Interviewer: An exposed leucine, with an arginine close by, sits on a strand of our target, a DUF4278 domain-containing protein from Nostocaceae. The binder is an antibody Fv.

The target sequence is: METNLIKVYDATLLSSSKVYQINGTLCRYLGDAGSIQHPQYLFLPLPNQRKKASFPLNRNKLMTRCYEVEGMVYQKPVIQDNSQQLQLF

The starting design is: VH: QVQLVQSGAEVKKPGASVKVSCKASGYNIAIYGTNWMRQAPGQGLEWMGWISLKNSKLTYADKFQGRVTFTLDTSISTAYMELSRLRSDDTAVYYCARSPPSPGLKFFDYWGQGTLVTVSS VL: DVVMTQSPLSLPVTLGQPASISCRSSQSLDDLDEVIQLHWYLQKPGQSPQLLIYLVSIRASGVPDRFSGSGSGTDFTLKISRVEAEDVGVYYCMQASYSQYTFGQGTKLEIK

Folding the sequences together gives this model.
Amino acid sequence: METNLIKVYDATLLSSSKVYQINGTLCRYLGDAGSIQHPQYLFLPLPNQRKKASFPLNRNKLMTRCYEVEGMVYQKPVIQDNSQQLQLF
Amino acid sequence: QVQLVQSGAEVKKPGASVKVSCKASGYNIAIYGTNWMRQAPGQGLEWMGWISLKNSKLTYADKFQGRVTFTLDTSISTAYMELSRLRSDDTAVYYCARSPPSPGLKFFDYWGQGTLVTVSS
Amino acid sequence: DVVMTQSPLSLPVTLGQPASISCRSSQSLDDLDEVIQLHWYLQKPGQSPQLLIYLVSIRASGVPDRFSGSGSGTDFTLKISRVEAEDVGVYYCMQASYSQYTFGQGTKLEIK
Repeated sequence: METNLIKVYDATLLSSSKVYQINGTLCRYLGDAGSIQHPQYLFLPLPNQRKKASFPLNRNKLMTRCYEVEGMVYQKPVIQDNSQQLQLF
Repeated sequence: QVQLVQSGAEVKKPGASVKVSCKASGYNIAIYGTNWMRQAPGQGLEWMGWISLKNSKLTYADKFQGRVTFTLDTSISTAYMELSRLRSDDTAVYYCARSPPSPGLKFFDYWGQGTLVTVSS
Repeated sequence: DVVMTQSPLSLPVTLGQPASISCRSSQSLDDLDEVIQLHWYLQKPGQSPQLLIYLVSIRASGVPDRFSGSGSGTDFTLKISRVEAEDVGVYYCMQASYSQYTFGQGTKLEIK
């Protein structure tokens, strides 16, 4: 696979539809947690990666370790409804 | 800076309704989910359901379906839980808690201080 | 609904010793290409619950590294490497992998 890595400069650029490389592991972005001053940016390794567990990056680690894999898109499997889905309010 | 402040303790008769408020500060309740739990005296936690405007989601726990209503007033950053047809075993501390906006993240990182509702004849 | 079963329900521990709490689900919490929604909360005496561990193994902000979580499928574990006095309280696991979120019964940790 031809890969072009784009350094992530800003957490607002993170997207759940993109693929990231972090310390040699391909991941998808789950969202953020923590506080504004101490954020945790959450990632899940893709299937077939050696690392299996989800993990956080703080702001510094995001800026130094996270690269977007240009042109690679993550698509979730489509899961139709659980029985608990209610009508929109 | 994130904080959820709930309305004060209430004493109700069986058959009445109660409406607990949860005022959020430091975040937007239209973006983050709001979850409701309760805890009967000396007992464990019980999830009552959640509401999320961002995700267009409103789910009631099966046990409370038909008796509980969640609403939001985004203009005053306040969530509400109303429980009707109260009975003595509804005596509990009621909690609100927020969850992240991402639909794949369903943990409760900030909780309100709790609201004691006592139902007695 | 998915039943979450904690063991033990009462956990007296000597200060400085390790502690381990088991949480078992009646159905697998694994899902393909999705993160496992298994979370741990601590309720200290007289307080609201607080998030301790989320997504099986990630410590919430401010949680000391003596706390760790692990597991998959139906079997999950919270470990405290060296119990301190401030760790006293009731520990709850919770699953949110299904639309009906459910808590375990709680494990009361106390110093003996």

How should we read the comparisons?

Designer: Every structure and outcome here is a computed prediction, with no affinity measurement behind it. Each swap is made on the best design so far, the reference. H: and L: mark the antibody's heavy and light chains, target residues have no prefix, and numbering is sequential along each chain.

Interviewer: The first trial is L:E34Q, in CDR-L1, where the glutamate forms a salt bridge with R28. What happens without its charge?

Designer: The variant ranks better and becomes the reference. The glutamine rests against P47, and elsewhere H:L58 gains a contact with L86. The salt bridge may not have repaid the cost of drawing the glutamate out of water, though the contacts alone don't settle that.

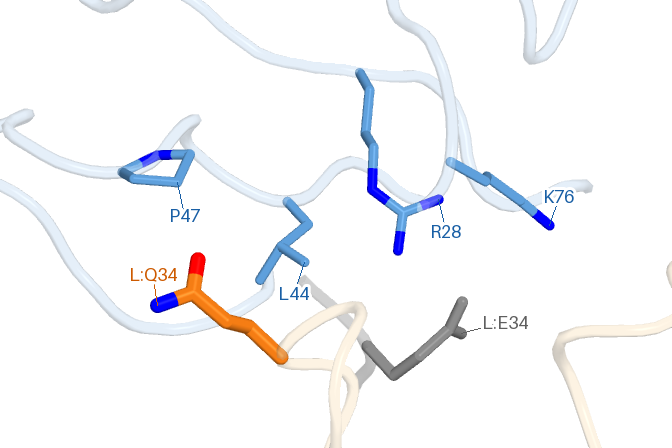
The L:E34Q swap near R28, L44, P47 and K76, with the old side chain gray, the new one orange and target residues blue. Here and below, any dashes link polar atoms that lie close in one sampled model; the description keeps to bonds found in a majority of the models.

Interviewer: In CDR-H3, H:F107 lies against A33 and L42. How does H:F107Y fare?

Designer: It scores far below the reference. No reliable pose emerges, so there are no new contacts to describe. One possibility is that this nonpolar spot has neither room nor a partner for the added hydroxyl.

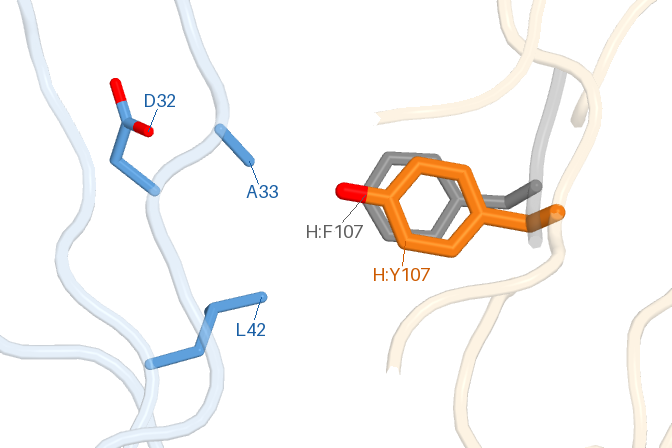
H:F107Y beside D32, A33 and L42.

Interviewer: H:K57, in CDR-H2, makes a salt bridge with D81. What about H:K57F?

Designer: That ranks worse, and the model cannot place the binder with confidence. Phenylalanine has no way to pair with a carboxylate, so losing the bridge is a plausible cause.

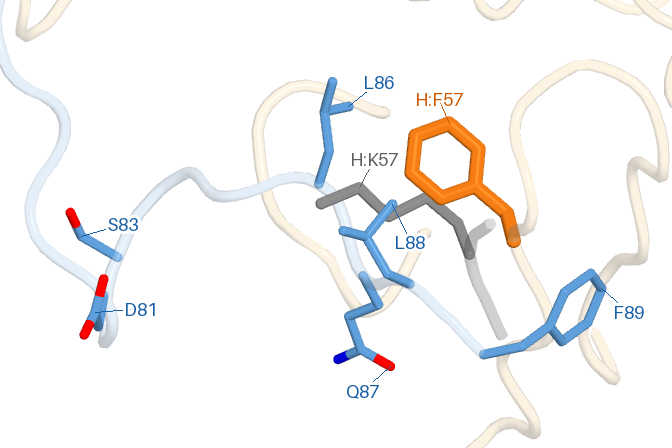
H:K57F with D81, S83 and the stretch from L86 to F89.

Interviewer: And H:K57Y, which replaces the same partner of D81 with a ring bearing a hydroxyl?

Designer: It also scores below the reference. The tyrosine does hydrogen-bond to D81, but a neutral donor seems a poor substitute for a positive charge.

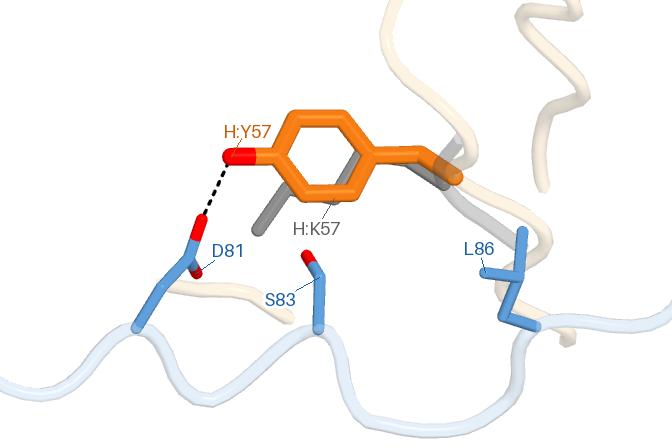
H:K57Y near D81, S83 and L86.

Interviewer: H:K57L trades that salt-bridging lysine for a shorter, aliphatic side chain. Where does it land?

Designer: It ranks worse, so lysine stays. The leucine leans on Q85 instead. All three replacements remove the charge opposite D81, which suggests that this pairing is what the position contributes.

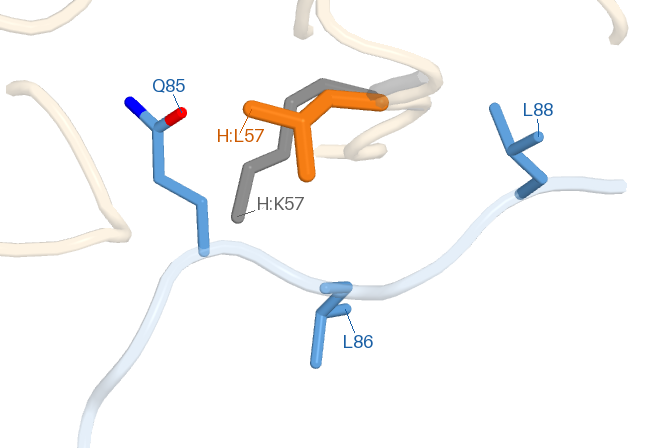
H:K57L with Q85, L86 and L88, the old binder laid onto the new pose.

Interviewer: In CDR-L2, L:I58 sits against S54, F55 and P56. What does L:I58L do?

Designer: This swap scores below the reference. Leucine keeps S54 but loses F55 and P56. The two side chains are isomers, so shape is the likely issue: isoleucine branches nearer the backbone and appears to fit this strand more closely.

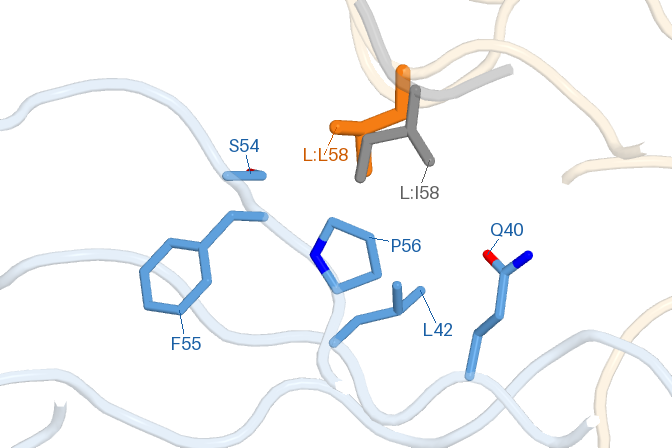
L:I58L among Q40, L42, S54, F55 and P56.

Interviewer: L:D31, in CDR-L1, has no lasting contact with the target. Does L:D31T matter?

Designer: It ranks about level, and the reference is unchanged. Threonine finds no consistent partner either, as one might expect of a position away from the interface.

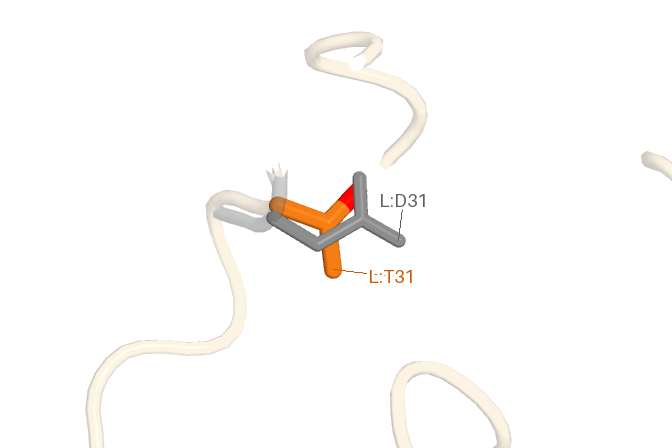
L:D31T, with no target residue close enough to be drawn.

Interviewer: L:S99, in CDR-L3, also lacks a stable contact. What comes of lengthening it with L:S99Q?

Designer: The ranking is essentially the same, and serine stays. Glutamine only brushes D81, N82 and S83, probably too lightly to matter.

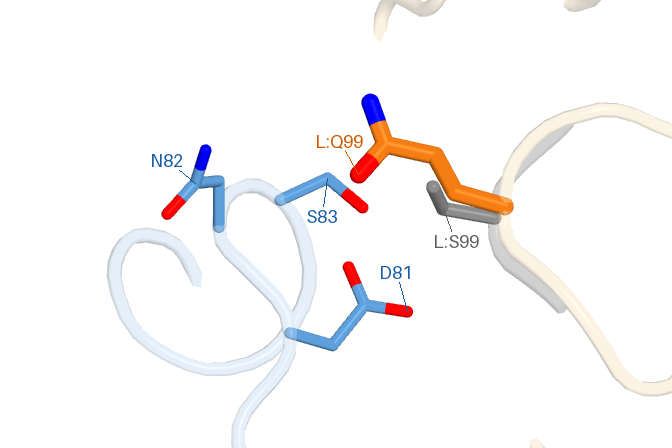
L:S99Q near D81, N82 and S83.

Interviewer: What if that unengaged serine becomes a ring, in L:S99H?

Designer: It scores on a par with the reference and is not kept. Histidine settles against Q85 and Q87. These belong to a target loop, where any gain from contact may be offset by the cost of holding the loop still.

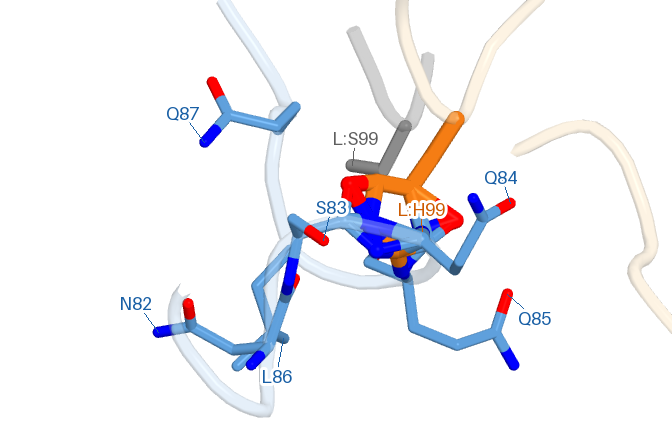
L:S99H alongside the target segment from N82 to Q87.

Interviewer: The framework residue L:Y54 hydrogen-bonds to Q40 and rests on L42. How does L:Y54L compare?

Designer: It scores above the reference and is carried forward with L:E34Q. Leucine gives up the hydrogen bond but keeps L42, and L:I58 now reaches L42 too. The smaller side chain may let these nonpolar groups fit together more snugly, outweighing a polar bond that water can replace.

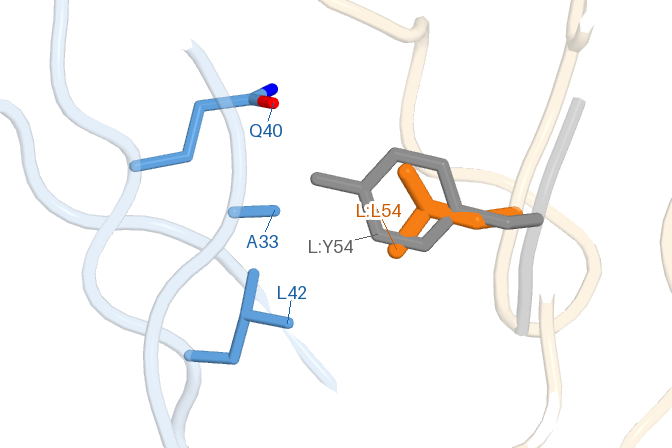
L:Y54L with A33, Q40 and L42.

Interviewer: In CDR-L3, L:Q100 just grazes N82. What follows from L:Q100S?

Designer: The two rank about equally, so glutamine remains. Serine makes no persistent contact, which suggests that the touch on N82 contributes little.

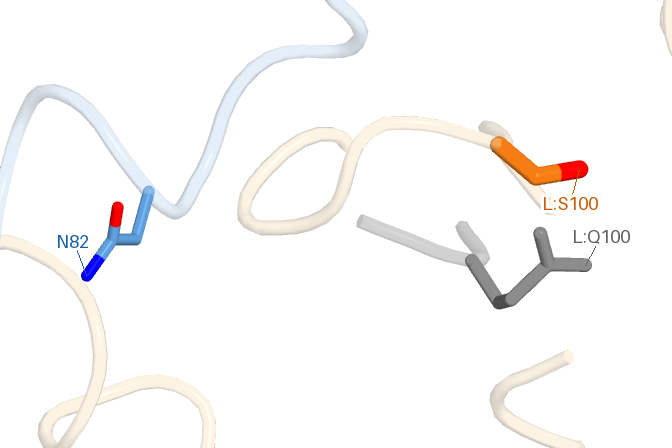
L:Q100S near N82.

Interviewer: H:G104, in CDR-H3, makes only glancing contact with K76. What about H:G104D?

Designer: It ranks far better and becomes the new reference. The aspartate forms salt bridges with both R28 and K76 while lying against L30. Elsewhere, L:D33 loses its backbone hydrogen bond to R28. A carboxylate between two positive groups, where there was no side chain at all, apparently more than covers that loss.

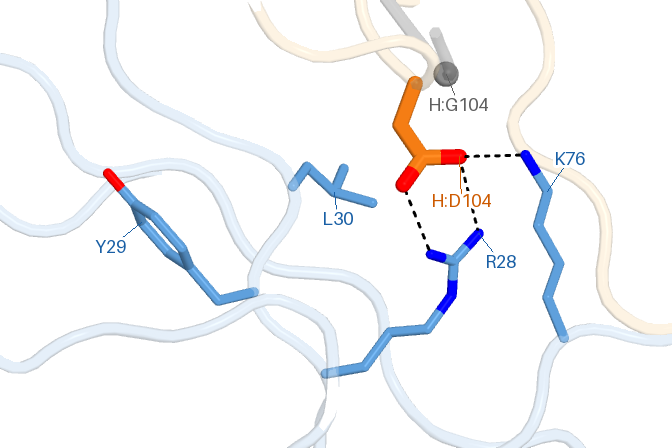
H:G104D with R28, Y29, L30 and K76.

Interviewer: In this reference, L:Q34 only skims L44. What happens when L:Q34G removes its side chain?

Designer: It scores much the same, and glutamine is retained. Glycine skims L44 as well. This suggests that the earlier gain here owes more to removing glutamate than to anything glutamine supplies.

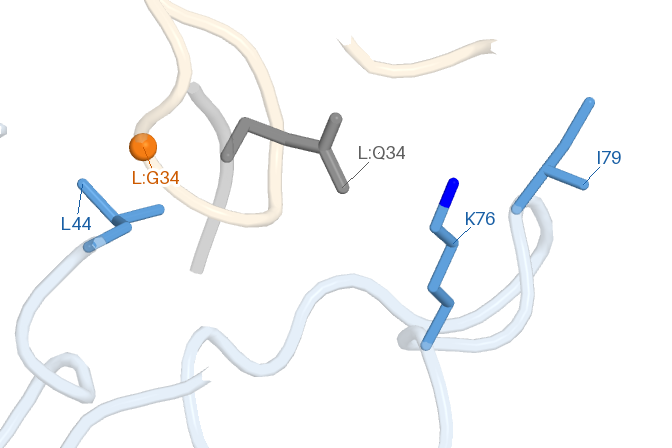
L:Q34G near L44, K76 and I79.

Interviewer: H:S102, in CDR-H3, hydrogen-bonds to the backbone of L30. How does H:S102N do?

Designer: It ranks far worse. Yet asparagine keeps that hydrogen bond and adds packing against L30, so the contacts don't explain the drop. A larger group this close to the target's backbone might strain the antibody loop, but that is conjecture.

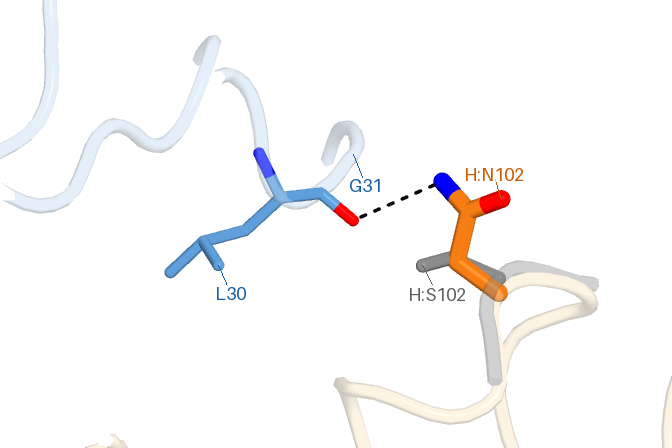
H:S102N beside L30 and G31.

Interviewer: H:D104 bridges R28 and K76 and touches L30. What is the result of H:D104Y?

Designer: The variant scores below the reference. Tyrosine spreads across S16, R28, L30 and K76, but both salt bridges are gone. Broader contact does not seem to make up for the missing charge.

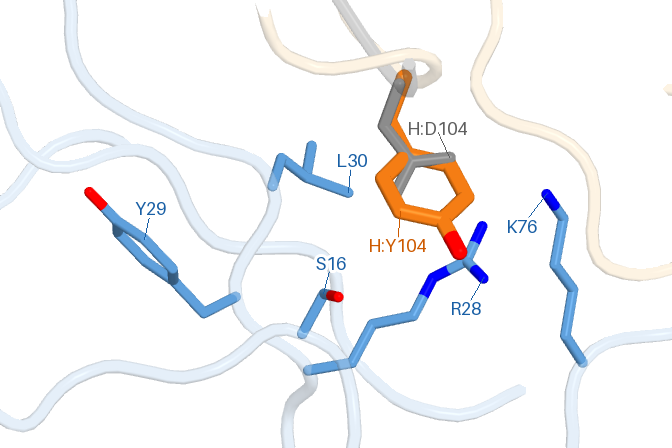
H:D104Y among S16, R28, Y29, L30 and K76.

Interviewer: Back in CDR-L1, L:D33 now has only a faint contact with R28. Where does L:D33W rank?

Designer: It ranks worse. The new residue makes backbone hydrogen bonds to R28 and Y74 and lies against P47, P77 and L86, while L:V35 picks up L44. Those additions don't account for the result, though fitting in so large a ring may carry a cost elsewhere.

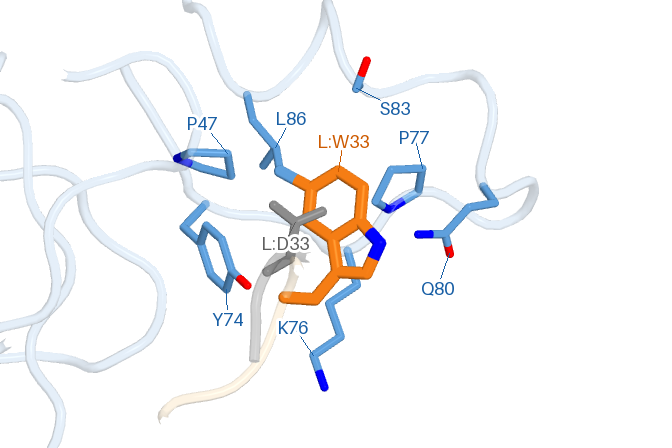
L:D33W with target residues including P47, Y74, P77 and L86, the old binder laid onto the new pose.

Interviewer: L:S99 rests against S83 in the current reference. What does L:S99D change?

Designer: It scores about even and is not adopted. The aspartate contacts N82 and sits near the like charge of D81, while H:I51 gains a contact with F89. These effects may cancel, or the position may simply be tolerant, as glutamine and histidine also suggest.

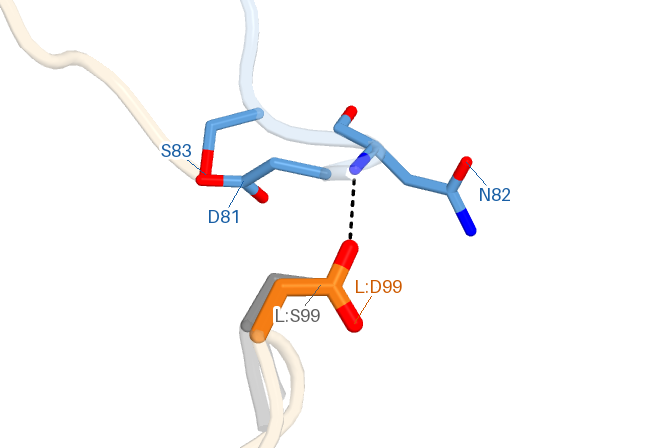
L:S99D near D81, N82 and S83.

Interviewer: H:D104K reverses the charge of the residue paired with R28 and K76. How does it fare?

Designer: It scores far below the reference, so aspartate stays. Lysine still touches L30, and L:D33 regains its backbone bond to R28, but a positive charge now sits next to two others. Electrostatics plausibly explains the series: the acid ranks best, neutral glycine and tyrosine lack its attraction, and lysine brings repulsion.

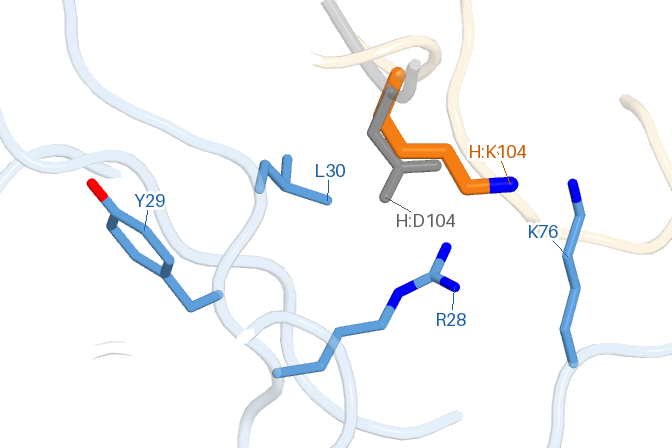
H:D104K with R28, Y29, L30 and K76.

Interviewer: Which design ranks best overall?

Designer: The one carrying L:E34Q, L:Y54L and H:G104D. It ranks far better than the start, and its interface is predicted with confidence.

Its sequence is: VH: QVQLVQSGAEVKKPGASVKVSCKASGYNIAIYGTNWMRQAPGQGLEWMGWISLKNSKLTYADKFQGRVTFTLDTSISTAYMELSRLRSDDTAVYYCARSPPSPDLKFFDYWGQGTLVTVSS VL: DVVMTQSPLSLPVTLGQPASISCRSSQSLDDLDQVIQLHWYLQKPGQSPQLLILLVSIRASGVPDRFSGSGSGTDFTLKISRVEAEDVGVYYCMQASYSQYTFGQGTKLEIK

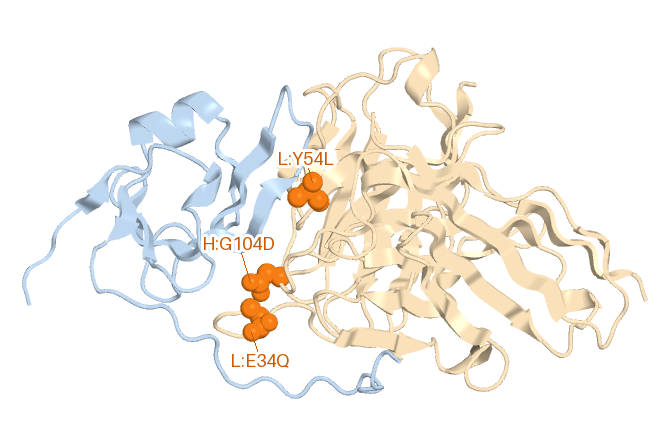
The whole final complex, with the target pale blue, the binder pale orange and the side chains that differ from the start as orange spheres.

Interviewer: What does this target want from a binder?

Designer: The predictions favor nonpolar side chains fitted over the target's strands, with matched charges around them. H:L105 and H:F107 cover L30, G31, A33 and L42, helped by L:V35 on L30. Leucine is preferred to tyrosine at L:54, against L42, and isoleucine to leucine at L:58, against F55 and P56. The favored charges are an acid at H:104, between R28 and K76, and a lysine at H:57, opposite D81. A small serine at H:102 suits the backbone of L30.

The model also places H:I51, H:L53 and H:L58 against L88 and gives L:R59 a backbone hydrogen bond to Q40, though no swap tests these. L:31, L:99 and L:100 are indifferent to the changes tried, and L:34 does well with a neutral residue.

The predictions argue against removing or reversing the charge at H:104, neutralizing H:K57, adding a hydroxyl to H:F107, enlarging H:S102 or putting tryptophan at L:33. On this surface, they reward a side chain's charge and fit more consistently than the number of residues it touches.